Designing a nanobody against a VapC family toxin

The target is a VapC family toxin from a type II toxin-antitoxin system of an Acidobacteriota bacterium. The site is a patch of helices and adjoining loops that mixes hydrophobic side chains with polar and charged ones.

Target sequence: MSKPTSVLDSSAILAVLNAENGATNVEPLLSRSIVSSVNVAEVLTKLVERNISLKNALENFLKLGLKIVEFDVNQAAKVAELRPVTKHLGLSLGDRSCLSLAISENITAVTADKIWSSLNLCKVKVIR

Starting nanobody: QVQLQESGGGLVQPGGSLRLSCAASGRTSRIRAMSWFRQAPGKEREFVAVARWFGGLLFYADSVQGRFTVSRDDAKNTVYLQMNSLKPEDTAVYYCAIKIPGQGGEFEEYWGQGTQVTVSA

In silico complex, binder last:
């Protein structure tokens, strides 16, 4: 994969998997996108909650062709560092995992959550 | 604008098979997803399977995984649900639904009228 241009939040990935509004804005990005393994866990959890078997959920996730970035202790520290500047927006661990990766790679964070547009931490694309 | 017609339902014994069809007509170019849902008497409508045109994605409810298979014929704008090893708990009205792109990244969703599947001795 050439240098990635985007990090996808769980909501952007779910929009593609579920054919939600905004999916067509994410689909062309997939071949140059990365995702934190924390967000992968969130996506698979949502699919399992909808009574899709884990095997089927994972198979379909992998067809998206995203590069998965494993979550390590260095990333954990960066996620914690984001808490003070994101506290007022109530961003989850998964949200901060996506954002910390986008900041570290100096690339766009892609989300369905409009509240991210108020951040000055990195470039944000809101898909709907 | 878009009409969906399910067919292939009927009465079958436990362990039997049926193949449901969902044929789309009207403005059907650029179908992006086709789904099957079912509703048993007194229960909420539940997801059965979906085929996404993007990426060749095929999702199945855990209760039907390994027994049901979705396939499609793009030339006929038709999706099939092959139902094998049928159980009495599969008894329901089966509905198909499609999504076609609209404006601004939105999808338009259309639903069929349903076809009855009954599994009993």
């Amino acid at each position: 994969m050439s240098k990635p241009t985007s990090v996808l939040d769980s909501s952007a990935i779910l929009a593609v998997l579920n054919a939600e509004n905004g999916a067509t804005n994410v689909e062309p990005l997939l071949s140059r996108s990365i995702v934190s393994s924390v967000n992968v866990a969130e996506v698979l959890t949502k699919l399992v909650e909808r009574n899709i078997s884990l095997k089927n959920a994972l198979e379909n996730f992998l067809k998206l062709g995203l590069k998965i970035v494993e979550f390590d202790v260095n990333q954990a520290a960066k996620v914690a560092e984001l808490r003070p500047v994101t506290k007022h927006l109530g961003l989850s661990l998964g949200d901060r995992s996506c954002l910390s990766l986008a900041i570290s790679e100096n690339i766009t964070a892609v989300t369905a959550d409009k509240i991210w547009s108020s951040l000055n931490l990195c470039k944000v694309k809101v898909i709907r | 604008q878009v009409q969906l017609q399910e067919s292939g339902g009927g009465l079958v014994q436990p362990g039997g098979s049926l193949r449901l069809s969902c044929a789309a007509s009207g403005r059907t170019s650029r179908i992006r997803a086709m789904s099957w849902f079912r509703q048993a008497p007194g229960k909420e409508r539940e997801f059965v399977a979906v085929a996404r045109w993007f990426g060749g994605l095929l999702f199945y409810a855990d209760s039907v995984q390994g027994r049901f298979t979705v396939s499609r014929d793009d030339a006929k704008n038709t999706v099939y649900l092959q139902m094998n090893s049928l159980k009495p708990e599969d008894t329901a009205v089966y509905y198909c639904a499609i999504k076609i792109p609209g404006q601004g990244g939105e999808f338009e969703e259309y639903w069929g009228q349903g076809t009855q599947v009954t599994v009993s001795a």

All structures and binding outcomes here come from computation, not measurement. Numbering runs sequentially along each chain, without an antibody scheme. Mutations and positions refer to the binder, while residues written like V16 belong to the target. Each trial is compared with the template, the best design up to that point.

What does P to A at position 101 do? The proline, in CDR3, has no steady target contact. The variant ranks higher and becomes the template. Alanine makes no steady contact either, and position 65 loses its packing on N56, so the contacts do not explain the gain.

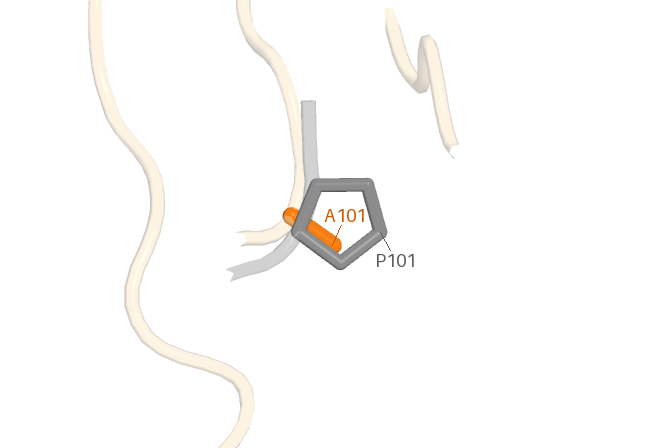
P to A at position 101, with no target residue near enough to draw; close-ups show old side chains in gray, new ones in orange and target residues in blue. Here and below, any dashes link polar atoms that lie close in one sampled model; the text counts only contacts that most of the models share.

What about R to W at position 52, F to Y at 54, L to I at 57 and F to S at 107? In CDR2, arginine hydrogen-bonds to the L17 backbone and contacts N18 and A19, phenylalanine packs on V16, E27 and L30, and leucine on N60 and K63. The CDR3 phenylalanine covers A19, E20, A23 and T24. The result is a large predicted loss. Tryptophan and isoleucine still pack, but tyrosine keeps only L30, and serine offers only hydrogen bonds to A19 and N21. Reduced packing at 54 and 107 may contribute.

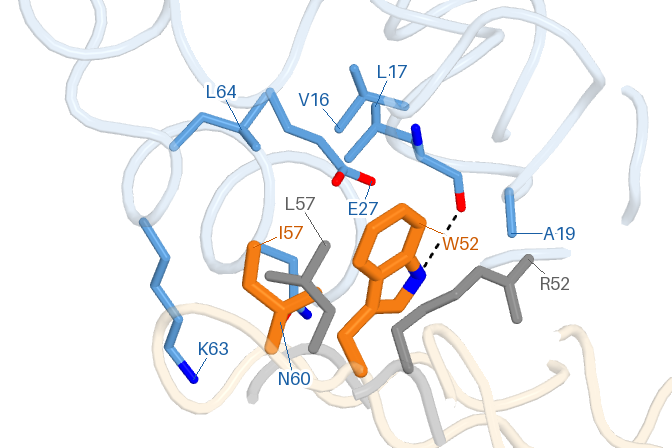
R to W at 52 and L to I at 57, with target V16, L17, A19, E27, N60, K63 and L64.

How does F to V at position 54 fare alone? The ring lies against V16, E27 and L30. This variant is a poorer predicted binder. Valine keeps V16 and E27 but falls short of L30, which probably costs hydrophobic contact in this template.

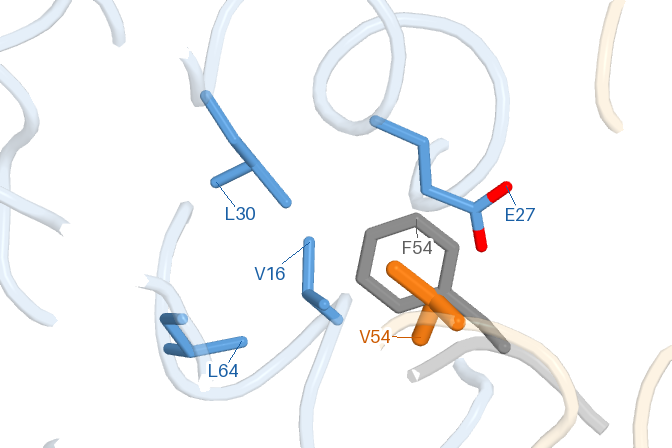
F to V at 54, with target V16, E27, L30 and L64.

What follows from K to F at position 99? This CDR3 lysine hydrogen-bonds to the backbone of N18 and A19. The mutation is computed to be strongly unfavorable, and no reliable pose emerges. A phenyl ring cannot donate those bonds, a likely reason.

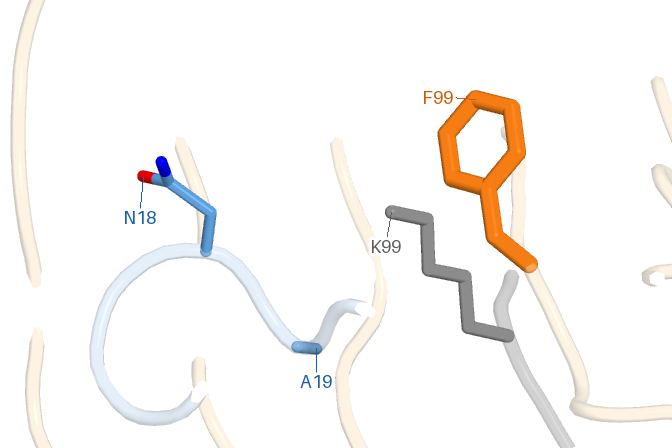
K to F at 99, laid onto the template's pose, with target N18 and A19.

And K to Y at position 99, replacing the same bonds to N18 and A19? It ranks far lower, again with an uncertain pose. A hydroxyl on a rigid ring seems a poor substitute for lysine's flexible, charged tip.

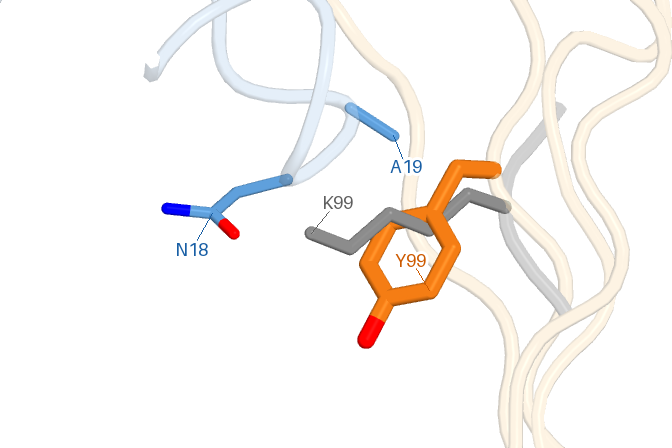
K to Y at 99, with target N18 and A19.

What happens with R to L at position 52, G to K at 55 and E to K at 106? Arginine contacts L17, N18 and A19, glycine grazes K63, and glutamate rests on N21. There is a predicted gain, and all three enter the template. Leucine packs on L17, the lysine at 55 reaches L64, and the one at 106 still rests on N21. Contact with two target leucines may help, though no mutation can be credited individually.

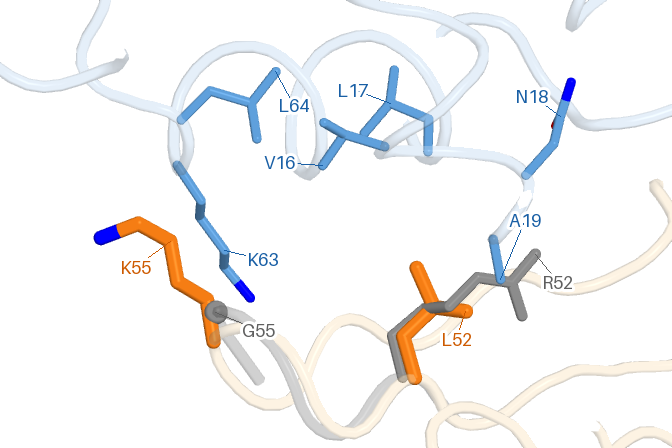
R to L at 52 and G to K at 55, with target V16, L17, N18, A19, K63 and L64.

How do F to I at position 54, L to W at 57, F to H at 59 and G to S at 105 combine? Position 54 touches V16, E27 and L30, 57 touches N60 and K63, 59 packs on L17, I52 and N60, and 105 skims N21, G22 and T24. The variant is a much poorer predicted binder. Tryptophan spreads onto V16, L17 and L64, and serine and histidine add hydrogen bonds, but 54 loses L30, 55 loses L64 and 59 loses L17. Polar histidine may suit its hydrophobic surroundings badly.

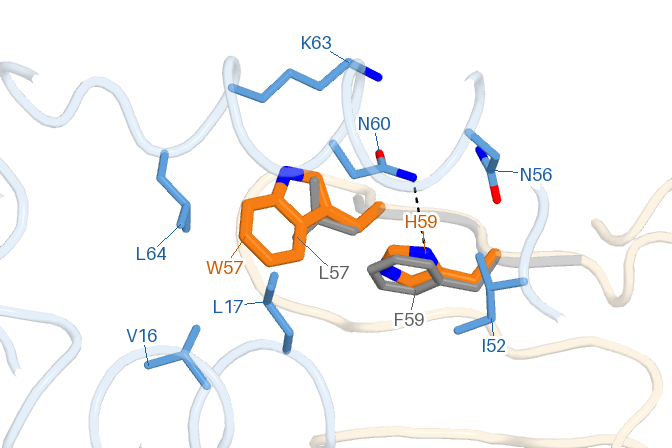
F to H at 59 and L to W at 57, with target V16, L17, I52, N56, N60, K63 and L64.

What comes of S to F at position 29, W to K at 53, F to V at 54 and G to L at 102? Only the phenylalanine at 54 has steady contacts, with V16, E27 and L30. The set is computed to be favorable and is carried forward. Valine again gives up L30, position 55 leaves L64, and the other new residues make no steady contact. However, 105 gains a backbone hydrogen bond to G22 and 107 gains packing on N21. Since valine alone was unfavorable earlier, its companions probably compensate, perhaps by repositioning CDR3.

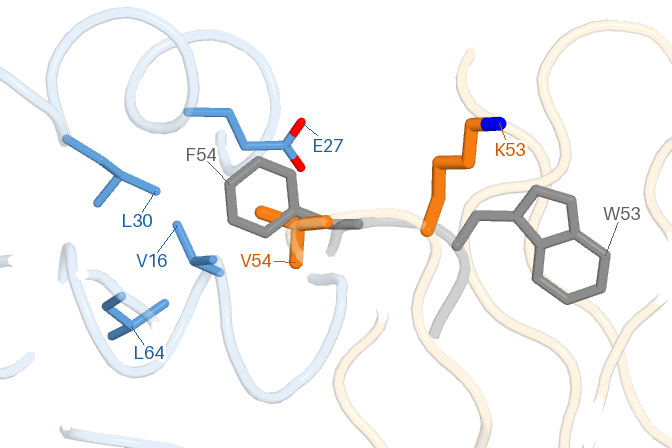
F to V at 54 and W to K at 53, with target V16, E27, L30 and L64.

What about R to T at position 32, V to G at 54, L to P at 57 and F to L at 59? The CDR1 arginine forms a salt bridge with E27, valine touches V16 and E27, leucine touches N60 and K63, and phenylalanine packs on L17, L47, I52 and N60. A large predicted loss follows, with no dependable pose. Removing the charge while shrinking three packing residues plausibly strips away too much, and proline may distort CDR2.

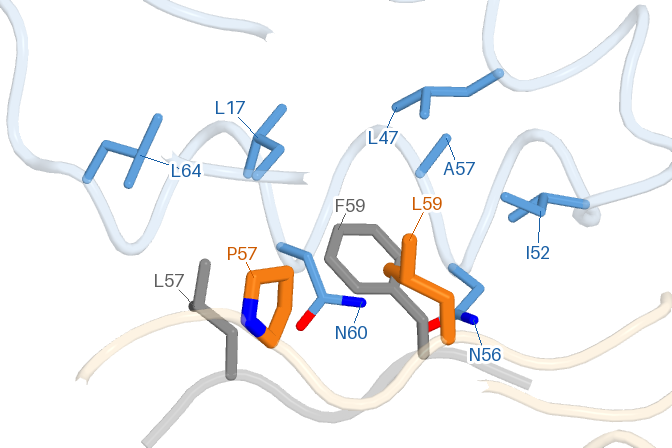
F to L at 59 and L to P at 57, with target L17, L47, I52, N56, A57, N60 and L64.

What is the effect of R to G at position 30, K to L at 55 and G to S at 105? Arginine has no steady contact, lysine brushes L30, K63 and L64, and glycine bonds to G22 backbone to backbone. The variant ranks about level, so the template stays. Leucine packs on L64 and serine adds a hydrogen bond to N25, perhaps offset by 99 losing its bond to A19 and 107 its packing on N21.

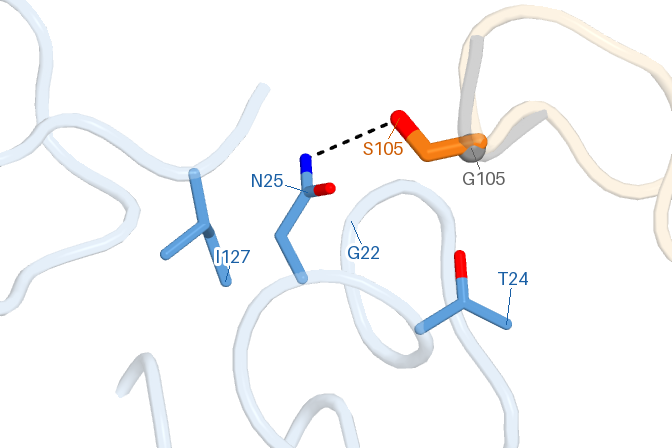
G to S at 105, with target G22, T24, N25 and I127.

How do R to K at position 32, L to M at 57, G to V at 105 and F to E at 107 fare? The old residues hold, respectively, the E27 salt bridge, N60 and K63, the G22 backbone, and A19, E20, N21, A23 and T24. The variant ranks lower. Methionine adds L17 and L64, but lysine trades the salt bridge for contact with A19, valine loses the G22 bond, and glutamate hardly meets the target. Repulsion from E20 may add to these losses.

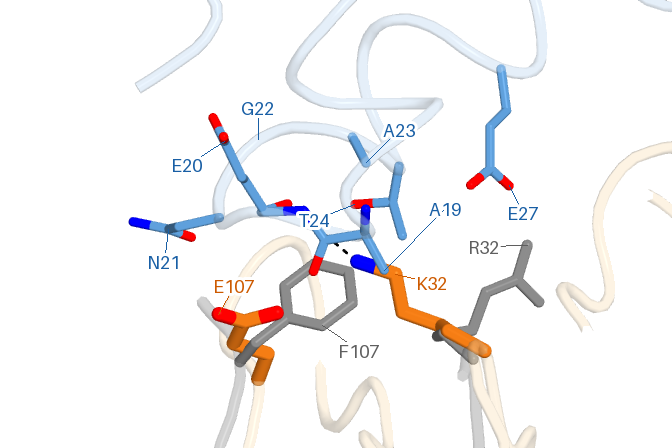
F to E at 107 and R to K at 32, with target A19 through T24 and E27.

What about L to N at position 58, K to Y at 99 and F to V at 107? The backbone at 58 bonds to N56 and N60, lysine bonds to N18 and A19, and phenylalanine spans A19 to T24. The combination is computed to be unfavorable. Asparagine keeps both backbone bonds, but tyrosine merely packs on A19, and valine retains only E20 and a backbone bond to N21. The weakened CDR3 contacts are the likely cause.

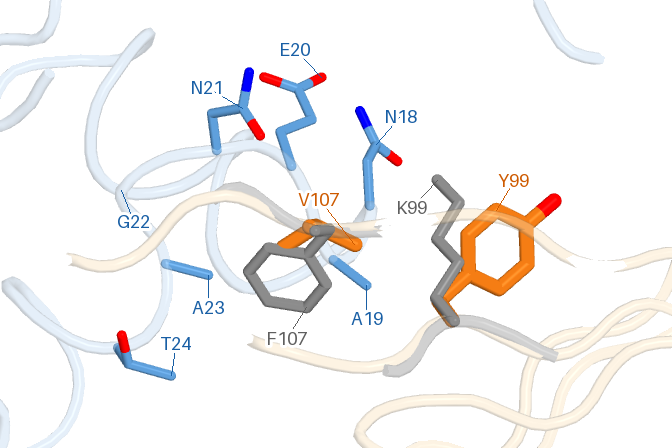
F to V at 107 and K to Y at 99, with target N18 through T24.

What does K to L at position 55 do alone? Lysine only grazes L30, K63 and L64. Predicted binding is essentially unchanged. Leucine packs on L64 while 107 loses packing on N21, suggesting little net value in the exchange.

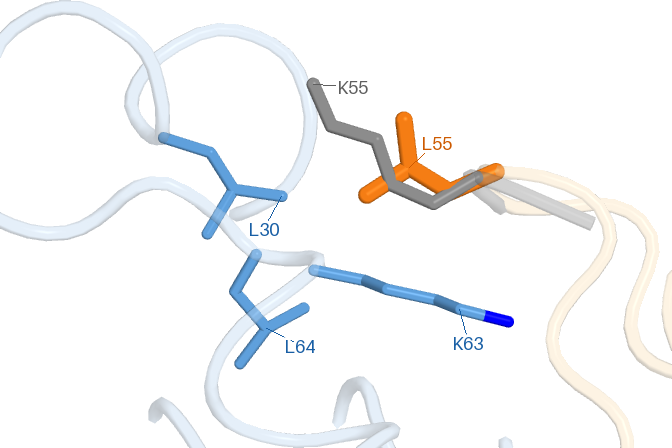
K to L at 55, with target L30, K63 and L64.

And L to M at position 57, where leucine lies on N60 and K63? It ranks about the same and is not kept. Flexible methionine also reaches L17 and L64, but 107 again loses packing on N21. Additional contacts need not bring a predicted gain.

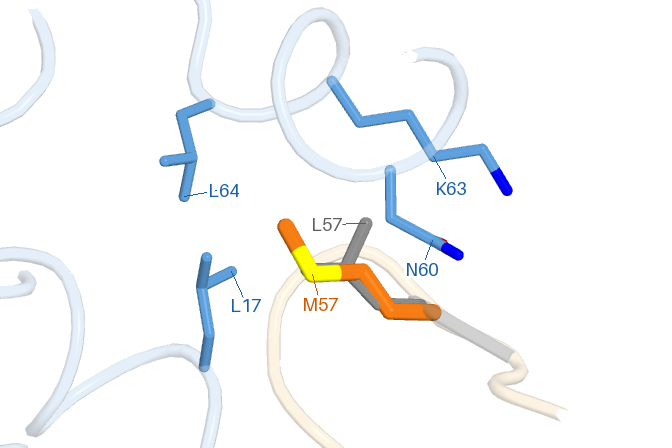
L to M at 57, with target L17, N60, K63 and L64.

What follows from R to L at position 30, K to R at 55 and G to Q at 105? Position 30 has no steady contact, 55 brushes L30, K63 and L64, and 105 bonds to G22. The set is computed to be roughly neutral. Arginine packs on L30 and bonds to the K63 and L64 backbone, and glutamine adds a bond to N25, while 107 loses packing on N21. The new bonds may simply replace bonds to water.

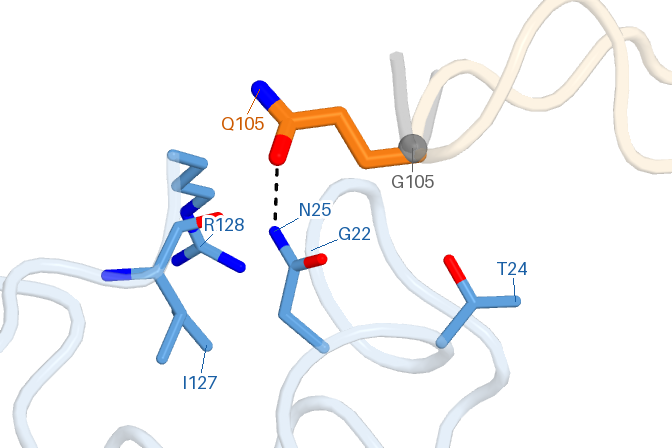
G to Q at 105, with target G22, T24, N25, I127 and R128.

How about L to Q at position 52, K to E at 106 and F to Y at 107? Leucine packs on L17, lysine on N21, and phenylalanine across A19 to T24. There is no clear predicted gain or loss, and the template stands. Glutamine bonds to the L17 backbone, glutamate bonds to N21, and tyrosine keeps A19, T24 and the backbone bond to N21. New polar contacts may balance reduced packing.

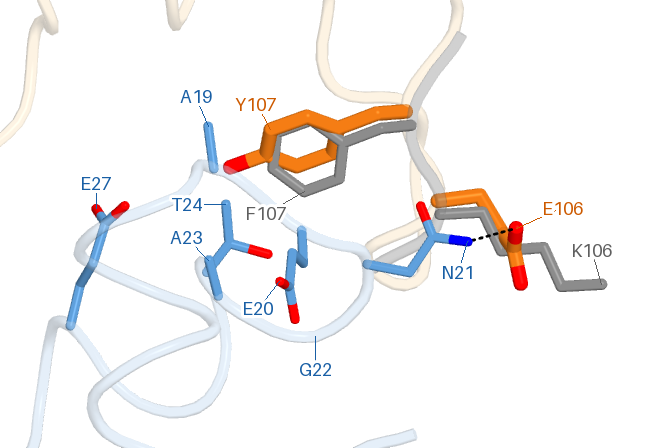
F to Y at 107 and K to E at 106, with target A19 through T24 and E27.

What happens with R to H at position 32, L to T at 52, K to E at 55 and G to A at 105? The old residues pair with E27, pack on L17, brush L30, K63 and L64, and bond to G22, respectively. The variant ranks far lower. Alanine keeps the G22 bond, but histidine reduces the salt bridge to a hydrogen bond, and threonine and glutamate have no steady contact. Position 54 also loses V16, and 99 its bond to N18, suggesting a broadly loosened interface.

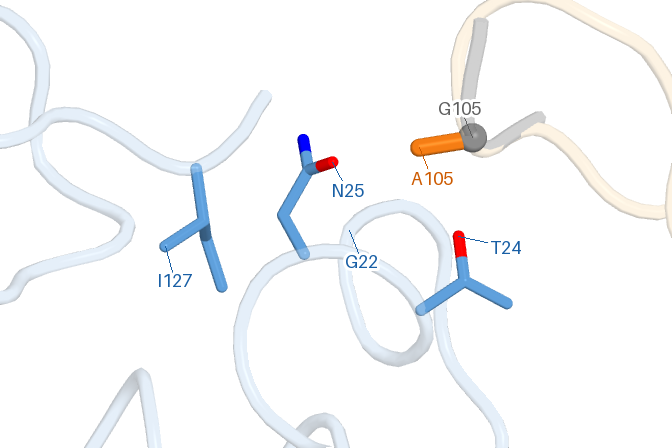
G to A at 105, with target G22, T24, N25 and I127.

What comes of L to H at position 52, F to D at 59, A to I at 101 and K to R at 106? Leucine touches L17, phenylalanine packs on L17, L47, I52 and N60, alanine grazes T24, and lysine rests on N21. The predicted loss is large, and the complex cannot be modelled confidently. Placing charged aspartate against hydrophobic residues is a plausible cause, though it is not tested alone.

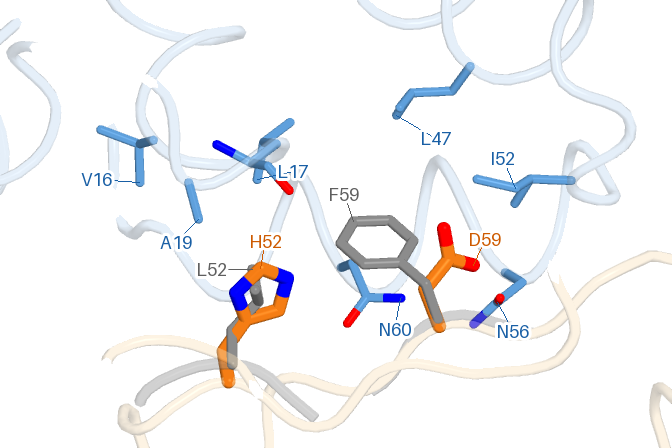
F to D at 59 and L to H at 52, laid onto the template's pose, with target V16, L17, A19, L47, I52, N56 and N60.

The best design is the template from the eighth trial, a much better predicted binder than the start, with a confidently modelled interface. It carries F at position 29, L at 52, K at 53, V at 54, K at 55, A at 101, L at 102 and K at 106.

Final nanobody: QVQLQESGGGLVQPGGSLRLSCAASGRTFRIRAMSWFRQAPGKEREFVAVALKVKGLLFYADSVQGRFTVSRDDAKNTVYLQMNSLKPEDTAVYYCAIKIALQGGKFEEYWGQGTQVTVSA

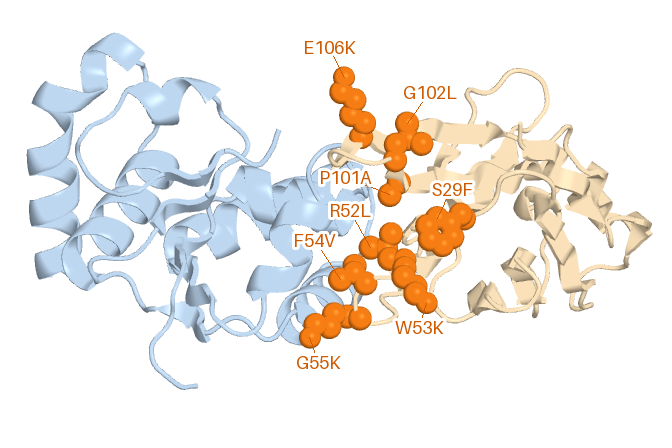
The final complex, with the target in pale blue, the binder in pale orange and side chains that differ from the start as orange spheres.

The predictions favor lysine at position 99 for the target's N18 and A19 backbone, where aromatic replacements are unfavorable. They also favor phenylalanine at 59 against L17, L47 and I52, an aromatic ring at 107 near A19 and T24, and arginine at 32 opposite E27, although these three preferences rest on combined mutations. Backbone hydrogen bonds from 58, 60, 62 and 105 to N60, N56, N51 and G22 support the modelled interface.

Around these, the predictions accept leucine or glutamine at 52, a hydrophobic residue at 54 whose best size may depend on its neighbors, leucine or methionine at 57, and some variety at 55, 105 and 106. They argue against polar or charged residues at 59, small or acidic ones at 107, and giving up the E27 salt bridge for extra contacts at the rim.